# Antibody variants against the copper chaperone CopZ

The target was CopZ from Kribbella, a member of a family of small proteins that carry copper inside cells. The binder was an antibody Fv, made of a heavy and a light variable domain.

Target sequence: MNTQTFRVLGMTCVHCVDFVSAELERLPGITSVEVDLPAGSVTLTSTHHLTATQIRSAVEEAGYDLPAPTD

Starting design: VH: EVQLVESGGGLVKPGGSLRLSCAASGFTFSSYYMHWVRQTPEKRLEWVATIDRNGLNKYFPDSVKGRFTISRDNAKNSLYLQMNSLRAEDTAVYYCARSNIDRDGTGVSGMDVWGQGTTVTVSS VL: DIVMTQTPLSLSVTPGQPASISCKSSQRLLEFKGKTYFNWYLQKPGQSPQLLIYYVSKRLSGVPDRFSGSGSGTDFTLKISRVEAEDVGVYYCMQMFLLPFTFGGGTKVEIK

Folding the sequences together gives this model.
Amino acid sequence: MNTQTFRVLGMTCVHCVDFVSAELERLPGITSVEVDLPAGSVTLTSTHHLTATQIRSAVEEAGYDLPAPTD
Amino acid sequence: EVQLVESGGGLVKPGGSLRLSCAASGFTFSSYYMHWVRQTPEKRLEWVATIDRNGLNKYFPDSVKGRFTISRDNAKNSLYLQMNSLRAEDTAVYYCARSNIDRDGTGVSGMDVWGQGTTVTVSS
Amino acid sequence: DIVMTQTPLSLSVTPGQPASISCKSSQRLLEFKGKTYFNWYLQKPGQSPQLLIYYVSKRLSGVPDRFSGSGSGTDFTLKISRVEAEDVGVYYCMQMFLLPFTFGGGTKVEIK
């Protein structure tokens, strides 16, 4: 089981969480999606590691963004 | 028929604990977000807690965060509110309610079914 | 927190006459995916609240068409074109746009 945590920008309401969760749940191997709305963070549990591109694509499909990578 | 029935209210001293239950029937419980809303003696309505369809995401106002927990058992069509460290200002009628988070904008939004309420009194 | 302010606090209406209730939010209720998450509820005497209007203007099935909702931004209105005895109770507006979800203070409607 793999656990990956990342921030999602612009999630301010329950409806936002529902949309983001729905898109992430469609990723291959996902077993759970947990959102910490005050922190703006999402934790995925999956059967295998998901690429940054897969995660970004799903979040953007829901209408949200990930932060730019820090140096 | 669609129905929600609360139970577990009563008289409790400050600092005490109480567990409320809400029994659902007549609809697919696991398809709905569930909420607790309370009505104070002054008749103000205050949102208390929300839980998503599968029980993973839970939301609370600051007034109860850390003291109250919400849970659901979809196999038993049941919603729960665990209230700890109760204060006089928690005195209210507690309602459970359902809502649909309508992703495509064609369905009902808002809390369309409420229970009858259960009374919690926090007093010395 | 978004504060929802209702006016008037109470309303005494002759049967068959119109009524209008205002709800103002302390900040704009922006659309999310084309929808404004603003609702109206009625609590009849001795009953729990019941949903009347969602998405500002959509009547729940079974709600008479004499009820209509309108508004945008910070200003929202519920109108009853001809008040009937069964419309007596307390009306609450609610926003489900931002956490915490908040209700208005209520408007009591009575028949005189």

The site centred on a target helix bearing Val14, His15, Cys16, Asp18, Phe19, Ala22 and Glu25. Around it lay the loop residues Thr12 and Cys13, a strand from Ser32 to Val35, and Leu37, Ala62 and Tyr64. Antibody residues are labelled heavy or light and numbered sequentially along each chain.

The structures and binding effects described here may be plausible, but all were computed and none was measured. Each mutant was built on the working design, meaning the best sequence up to that point, and compared with it.

## The hydrophobic patches around target Val14 and Phe19

The first mutant combined heavy p.Tyr59Arg + heavy p.Arg103Leu + light p.Phe32Ile. Heavy Tyr59 had rested against target Val14 and Leu37, while heavy Arg103 lay along target Asp18, Phe19 and Ala22, forming a salt bridge with the aspartate. Light Phe32 had covered target His15, Cys16, Phe19 and Tyr64. Against the starting design, the mutant lost on predicted affinity and was dropped. Its complex could not be modelled reliably, and no single substitution could be blamed.

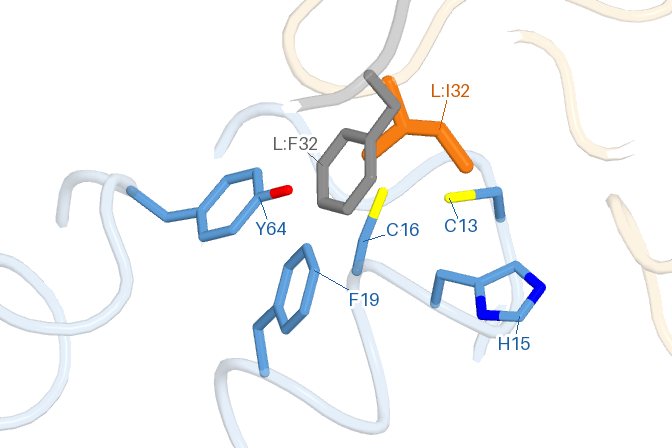
Light p.Phe32Ile is shown with the old side chain in gray, the new one in orange, and target Cys13, His15, Cys16, Phe19 and Tyr64 in blue. Throughout, dashed lines are the polar contacts of just the one model drawn; some don't hold up in repeat predictions, and the text doesn't count them.

Heavy p.Tyr59Ile changed only the CDR-H2 tyrosine that met target Val14 and Leu37. The predicted hold on the target loosened, so the tyrosine stayed. No dependable structure emerged, but a shorter, branched side chain may have been unable to span the surface that the ring covered.

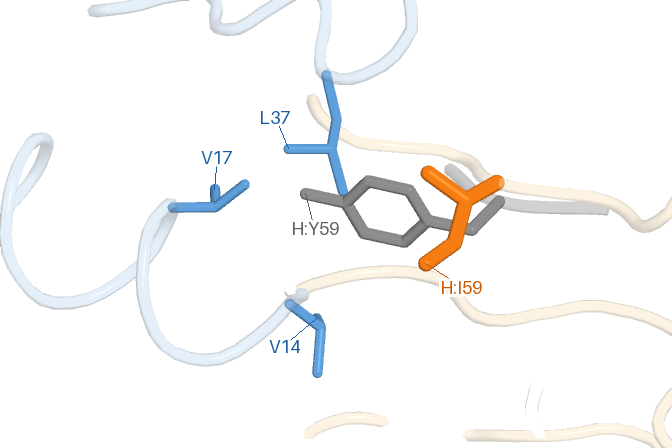
Heavy p.Tyr59Ile is shown beside target Val14, Val17 and Leu37.

Light p.Phe101Tyr added a hydroxyl to a CDR-L3 ring that sat against target Val14. This sequence was predicted to bind more tightly and became the working design. The tyrosine only grazed target Val14, and packing was lost between heavy Asn57 and target Val35 and between light Leu99 and target Leu37. These contacts did not explain the gain.

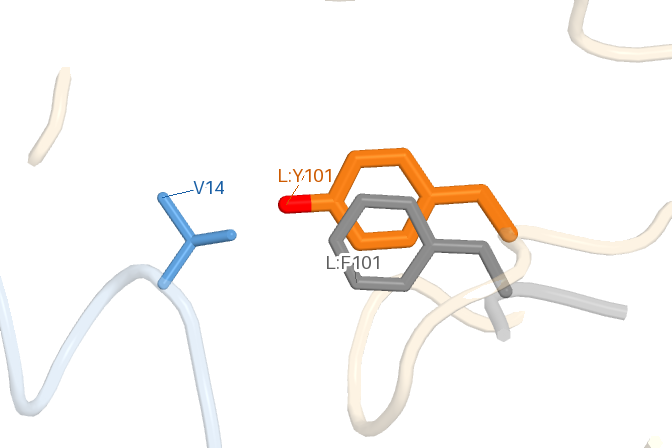
Light p.Phe101Tyr is shown next to target Val14.

## The middle of the site, around target His15 and Asp18

Light p.Met96Asp put an acid in place of a methionine that had only brushed target His15. The modelled interaction kept about the strength of the working design, and the substitution was not retained. Light Asp96 made a backbone hydrogen bond to target His15, while heavy Ile101 stopped packing against that histidine and heavy Arg103 against target Phe19. The gain and losses may have cancelled.

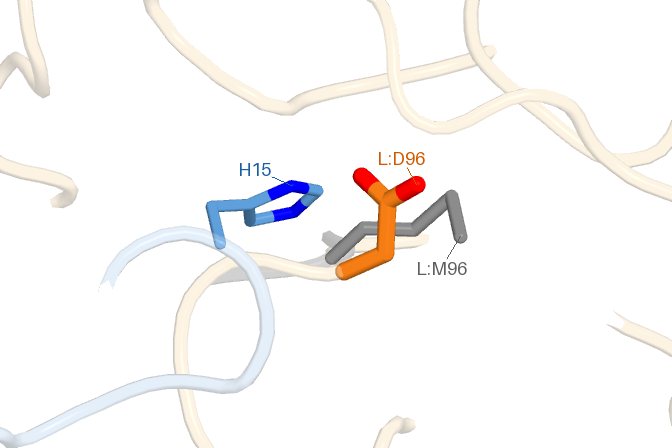
Light p.Met96Asp is shown next to target His15.

Next came heavy p.Ile101Ala + heavy p.Arg103Tyr + light p.Lys33Phe. Heavy Ile101 had contacted target His15 and Asp18, and heavy Arg103 had held that aspartate by a salt bridge and a hydrogen bond to its backbone. Light Lys33 had lain against target Phe19 and hydrogen-bonded to the backbone of target Ala62. Versus the working design, the mutant was predicted to bind far worse and was set aside. It gave no trustworthy pose. Lost packing and lost polar contacts were both plausible causes, but they could not be separated.

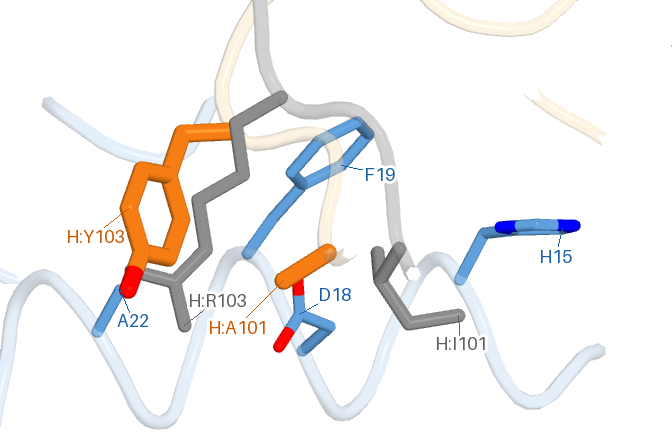
Heavy p.Arg103Tyr + heavy p.Ile101Ala are shown with target His15, Asp18, Phe19 and Ala22.

Light p.Tyr37Gln + light p.Leu99Asp + light p.Tyr101Trp altered the surface facing the start of the helix. Light Tyr37 had pressed against target His15 and light Leu99 against target Val14, which light Tyr101 skimmed. The mutant lost heavily on computed affinity and was discarded. Its placement on the target was uncertain. Burying a carboxylate beside a valine would be costly, although either of the other substitutions could also have contributed.

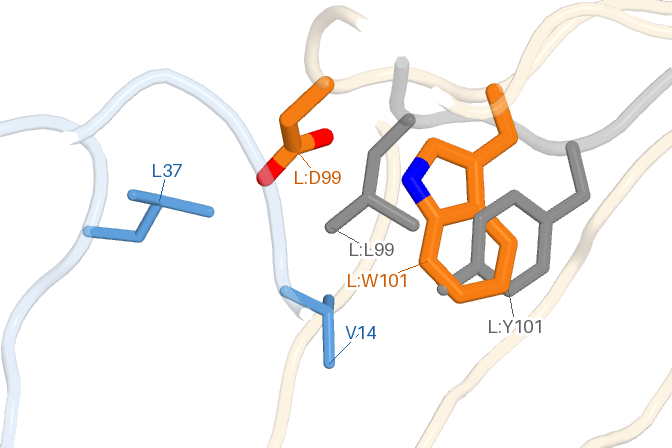
Light p.Leu99Asp + light p.Tyr101Trp are shown with target Val14 and Leu37.

Another mutant carried heavy p.Asn57Gln + heavy p.Arg103Tyr + light p.Tyr37Phe. Heavy Asn57 had hydrogen-bonded to the backbone of target Val35, heavy Arg103 had paired with target Asp18, and light Tyr37 had met target His15. The predicted hold loosened greatly, and the working design stood. With no reliable structure and the other substitutions present, the effect of lengthening the amide side chain remained unknown.

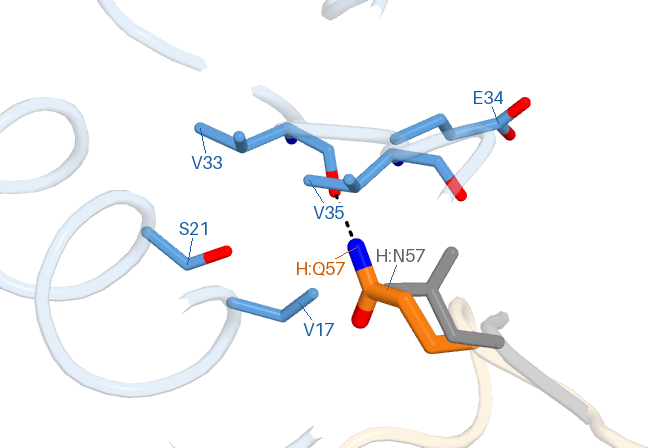
Heavy p.Asn57Gln is shown near target Val17, Ser21, Val33, Glu34 and Val35.

Heavy p.Arg103Asp reversed the charge of the CDR-H3 residue that bridged to target Asp18 and lay across target Phe19 and Ala22. The sequence was predicted to bind far more loosely and was rejected. Its contacts could not be established. The likely reason was that a short acid could replace neither the arginine's reach nor its salt bridge, and might also repel target Asp18.

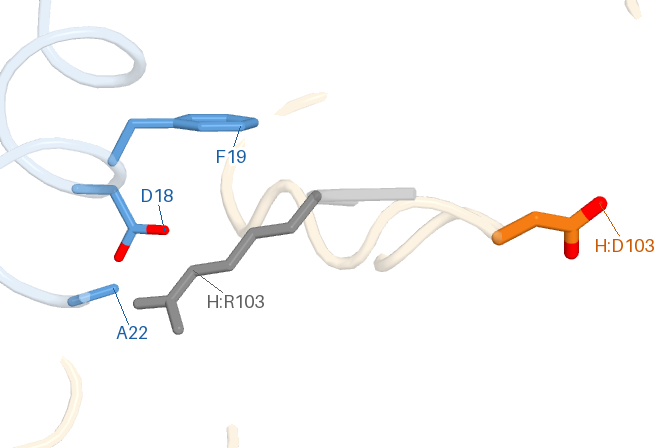
Heavy p.Arg103Asp is laid onto the earlier design's pose, beside target Asp18, Phe19 and Ala22.

Light p.Tyr37Phe, now alone, removed the hydroxyl from the ring against target His15. The modelled interaction lost strength, so the tyrosine was kept. The phenylalanine still packed against the histidine, and heavy Asn57 gained a hydrogen bond to the backbone of target Val33. The hydroxyl therefore seemed to matter in a way the contacts did not reveal.

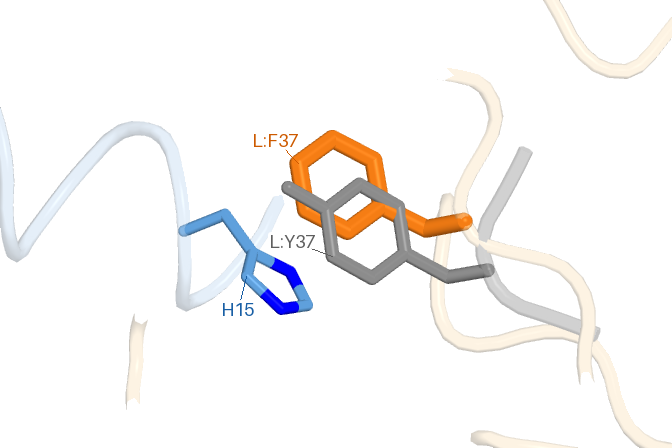
Light p.Tyr37Phe is shown beside target His15.

Light p.Tyr37Ser replaced the same neighbour of target His15 with a small side chain that retained a hydroxyl. Versus the working design, it was predicted to bind far worse and was not kept. No convincing pose was obtained. Since phenylalanine had cost less, the ring probably supplied important packing, with the hydroxyl helping when held at its tip.

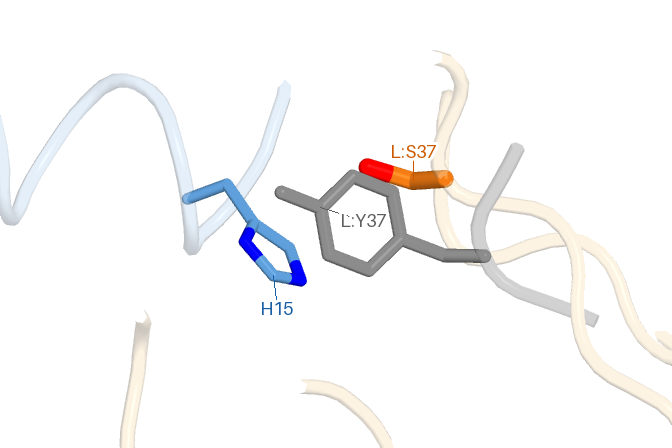
Light p.Tyr37Ser is shown beside target His15.

Heavy p.Arg103Tyr, on its own, put an aromatic ring where the arginine had engaged target Asp18, Phe19 and Ala22. The mutant lost by a wide margin on predicted affinity, and the arginine stayed. The complex could not be placed with confidence. Because a neutral ring and an acid both fared badly, the loss of the long, positively charged side chain was the simplest shared explanation. This substitution alone could have accounted for the earlier combinations containing it, leaving its partners there hard to judge from those mutants.

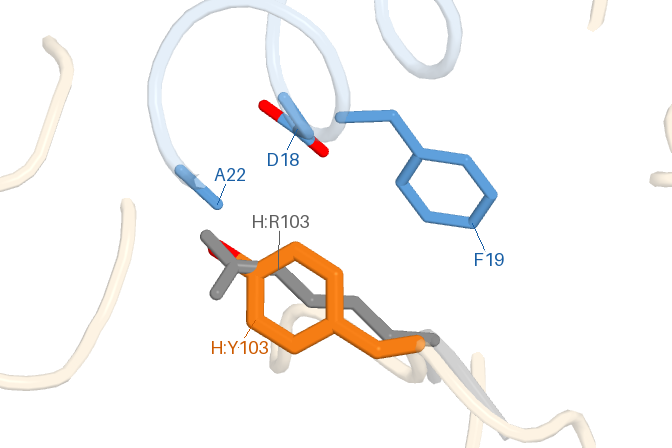
Heavy p.Arg103Tyr is shown with target Asp18, Phe19 and Ala22.

The following mutant joined heavy p.Ile101Met + light p.Met96Asp + light p.Phe97Trp. Heavy Ile101 had packed against target His15 and Asp18, whereas light Met96 and light Phe97 had made only glancing contact with target His15 and Cys13, respectively. The predicted hold tightened, and all three substitutions entered the working design.

Heavy Met101 now lay against target Val14 and His15, light Asp96 made its backbone hydrogen bond to that histidine, and light Trp97 skimmed target Cys13 and His15. Heavy Arg103 gave up packing against target Phe19 and gained a salt bridge to target Glu25. The flexible methionine or the new charge pair may have helped. Light p.Met96Asp had been about neutral alone, so the gain probably required at least one of its partners.

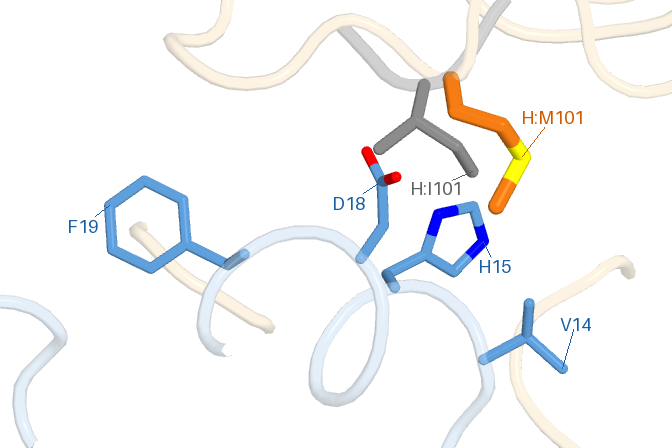
Heavy p.Ile101Met is shown with target Val14, His15, Asp18 and Phe19.

## The flanks: the target's cysteines, Ala62 and Glu25

Light p.Phe32Met exchanged the CDR-L1 ring covering target His15, Cys16, Phe19 and Tyr64 for a flexible chain. The sequence was predicted to bind far more tightly and became the working design. Light Met32 packed against target Cys13 instead, and heavy Leu56 lost its contact with target Ser32. A slimmer side chain may have fitted more comfortably beside the cysteines, although the contacts alone did not explain so large a gain. Touching more of the target had been no guarantee of better predicted binding.

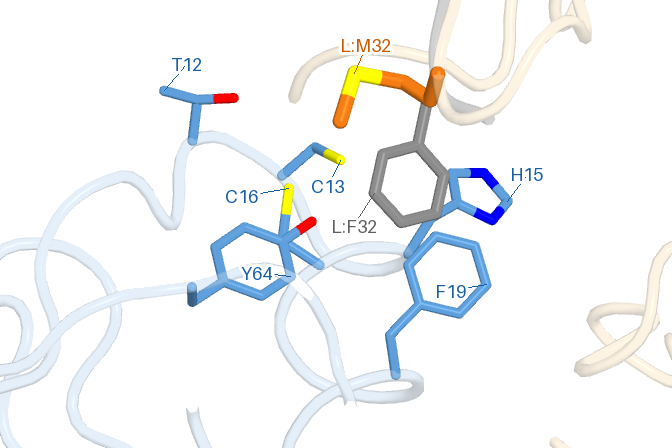
Light p.Phe32Met is shown among target Thr12, Cys13, His15, Cys16, Phe19 and Tyr64.

Light p.Lys33Glu reversed the charge of the residue that leaned on target Phe19 and hydrogen-bonded to the backbone of target Ala62. The computed interaction lost strength, and the substitution was dropped. The glutamate preserved the packing but not the hydrogen bond. This plausibly explained the loss, since lysine can donate a hydrogen bond to a backbone carbonyl and a charged carboxylate cannot.

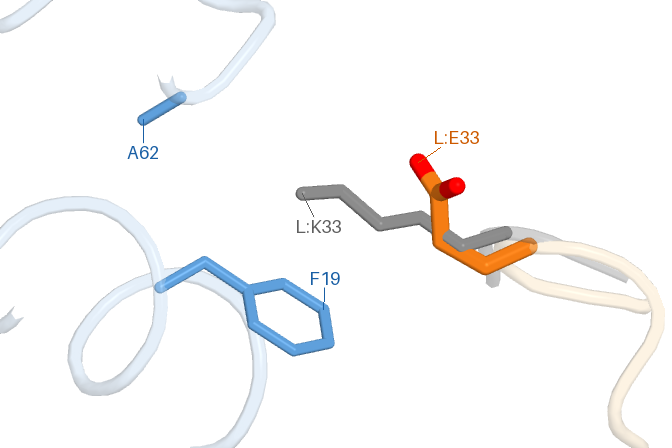
Light p.Lys33Glu is shown with target Phe19 and Ala62.

Light p.Trp97Leu shrank a side chain lying just within reach of target Cys13 and His15. The mutant was predicted to bind about as well as the working design, which kept its tryptophan. Leucine made the same faint contacts, while heavy Arg103 lost its packing against target Asp18. This peripheral position apparently did not need a large ring.

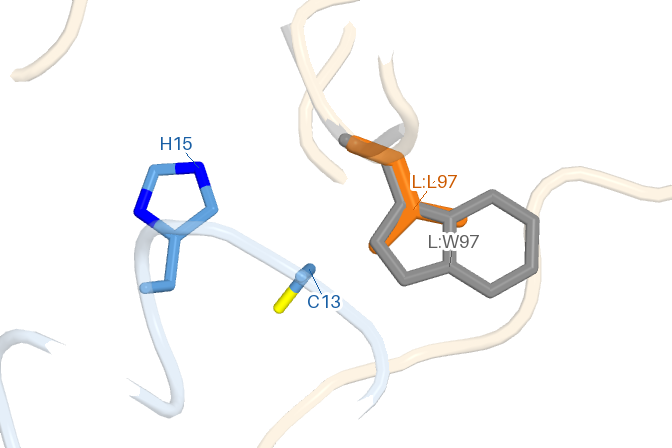
Light p.Trp97Leu is shown with target Cys13 and His15.

Heavy p.Asn54Asp + heavy p.Arg103Tyr + light p.Tyr37Phe came next. Heavy Asn54 had brushed target Glu25, and light Tyr37 had rested on target His15. Heavy Arg103 had formed salt bridges with target Asp18 and Glu25 while packing against target Asp18 and Ala22. The mutant lost heavily on predicted affinity and was set aside.

Heavy Tyr103 lay against target Phe19, Ala22 and Glu23 and hydrogen-bonded to that glutamate, but the salt bridges were gone. Heavy Asp54 brought a negative charge close to target Glu25, and light Phe37 still met target His15. New packing joined heavy Leu56 to target Ser32, light Leu98 to target Thr12, and light Tyr101 to target Val14. It apparently could not offset the poorer charge match and the missing hydroxyl, though the share due to heavy Asp54 was not isolated.

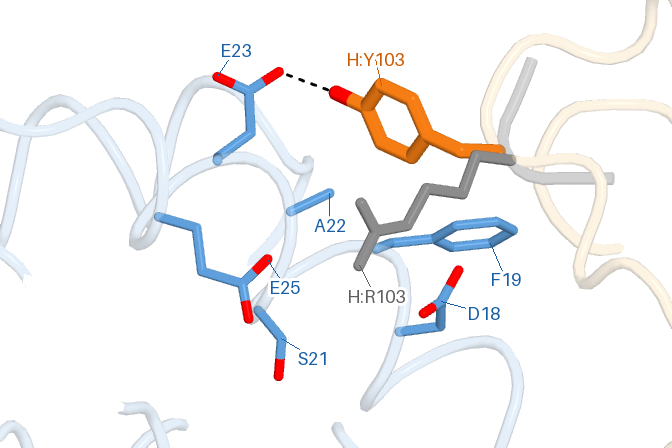
Heavy p.Arg103Tyr is shown with target Asp18, Phe19, Ser21, Ala22, Glu23 and Glu25.

A further mutant carried heavy p.Ser99Asp + light p.Met32Ile + light p.Lys33Arg. Heavy Ser99 had made no consistent contact with the target, light Met32 had touched target Cys13, and light Lys33 had engaged target Phe19 and Ala62. The predicted hold tightened, and all three substitutions were carried forward.

Light Ile32 packed against target Cys13, Cys16 and Phe19, and light Arg33 preserved the lysine's packing and hydrogen bond. Heavy Asp99 still had no stable partner on the target. Heavy Leu56 regained target Ser32, while heavy Arg103 lost packing against target Asp18 but kept the salt bridge. The isoleucine's fit may have helped, but no substitution could be credited individually. Its presence in the very first mutant showed that a residue from a losing combination could also belong to a winning one.

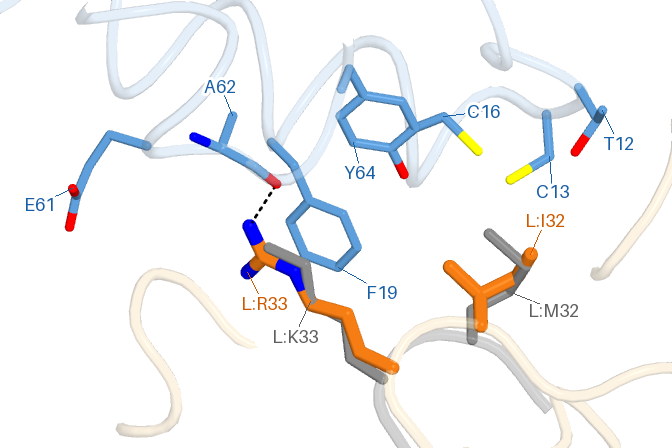
Light p.Met32Ile + light p.Lys33Arg are shown with target residues including Cys13, Cys16, Phe19 and Ala62.

## The interface as a whole

That mutant was the best of the series and was predicted to bind far better than the start, with a confidently modelled interface. It differed from the start by heavy p.Ser99Asp + p.Ile101Met and light p.Phe32Ile + p.Lys33Arg + p.Met96Asp + p.Phe97Trp + p.Phe101Tyr.

Final design: VH: EVQLVESGGGLVKPGGSLRLSCAASGFTFSSYYMHWVRQTPEKRLEWVATIDRNGLNKYFPDSVKGRFTISRDNAKNSLYLQMNSLRAEDTAVYYCARDNMDRDGTGVSGMDVWGQGTTVTVSS VL: DIVMTQTPLSLSVTPGQPASISCKSSQRLLEIRGKTYFNWYLQKPGQSPQLLIYYVSKRLSGVPDRFSGSGSGTDFTLKISRVEAEDVGVYYCMQDWLLPYTFGGGTKVEIK

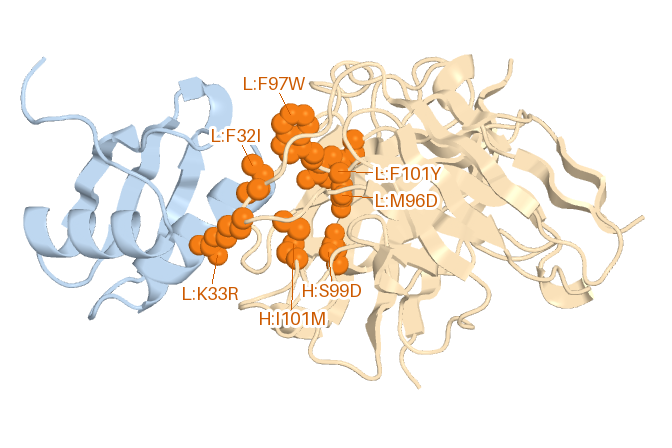
The whole final complex is shown with the target in pale blue, the binder in pale orange, and the side chains that differ from the start as orange spheres.

The predictions favored positive charge facing target Asp18 and Glu25, most clearly arginine at heavy 103. Heavy Arg53 and heavy Tyr33 also engaged target Asp18, though neither was varied. Around target Val14 and His15, single substitutions supported tyrosine at heavy 59, light 37 and light 101. Heavy Met101 and light Leu99 added hydrophobic packing there, and heavy Asn57 bonded to the neighbouring strand, but these positions were changed only in combinations.

Beside the target's cysteines, the predictions favored a medium-sized hydrophobic residue at light 32: methionine over phenylalanine, with isoleucine in the best combination. At light 33 they favored a long, positive hydrogen-bond donor able to lie along target Phe19 and reach the backbone of target Ala62. Light 96 and 97 tolerated the single substitutions tried.

The changes to avoid, on these predictions, were replacing heavy Arg103, removing the ring or hydroxyl of light Tyr37, shortening heavy Tyr59 to isoleucine, and placing an acid at light 33. Acids at heavy 54 and light 99 were also suspect, on the weaker evidence of combined substitutions.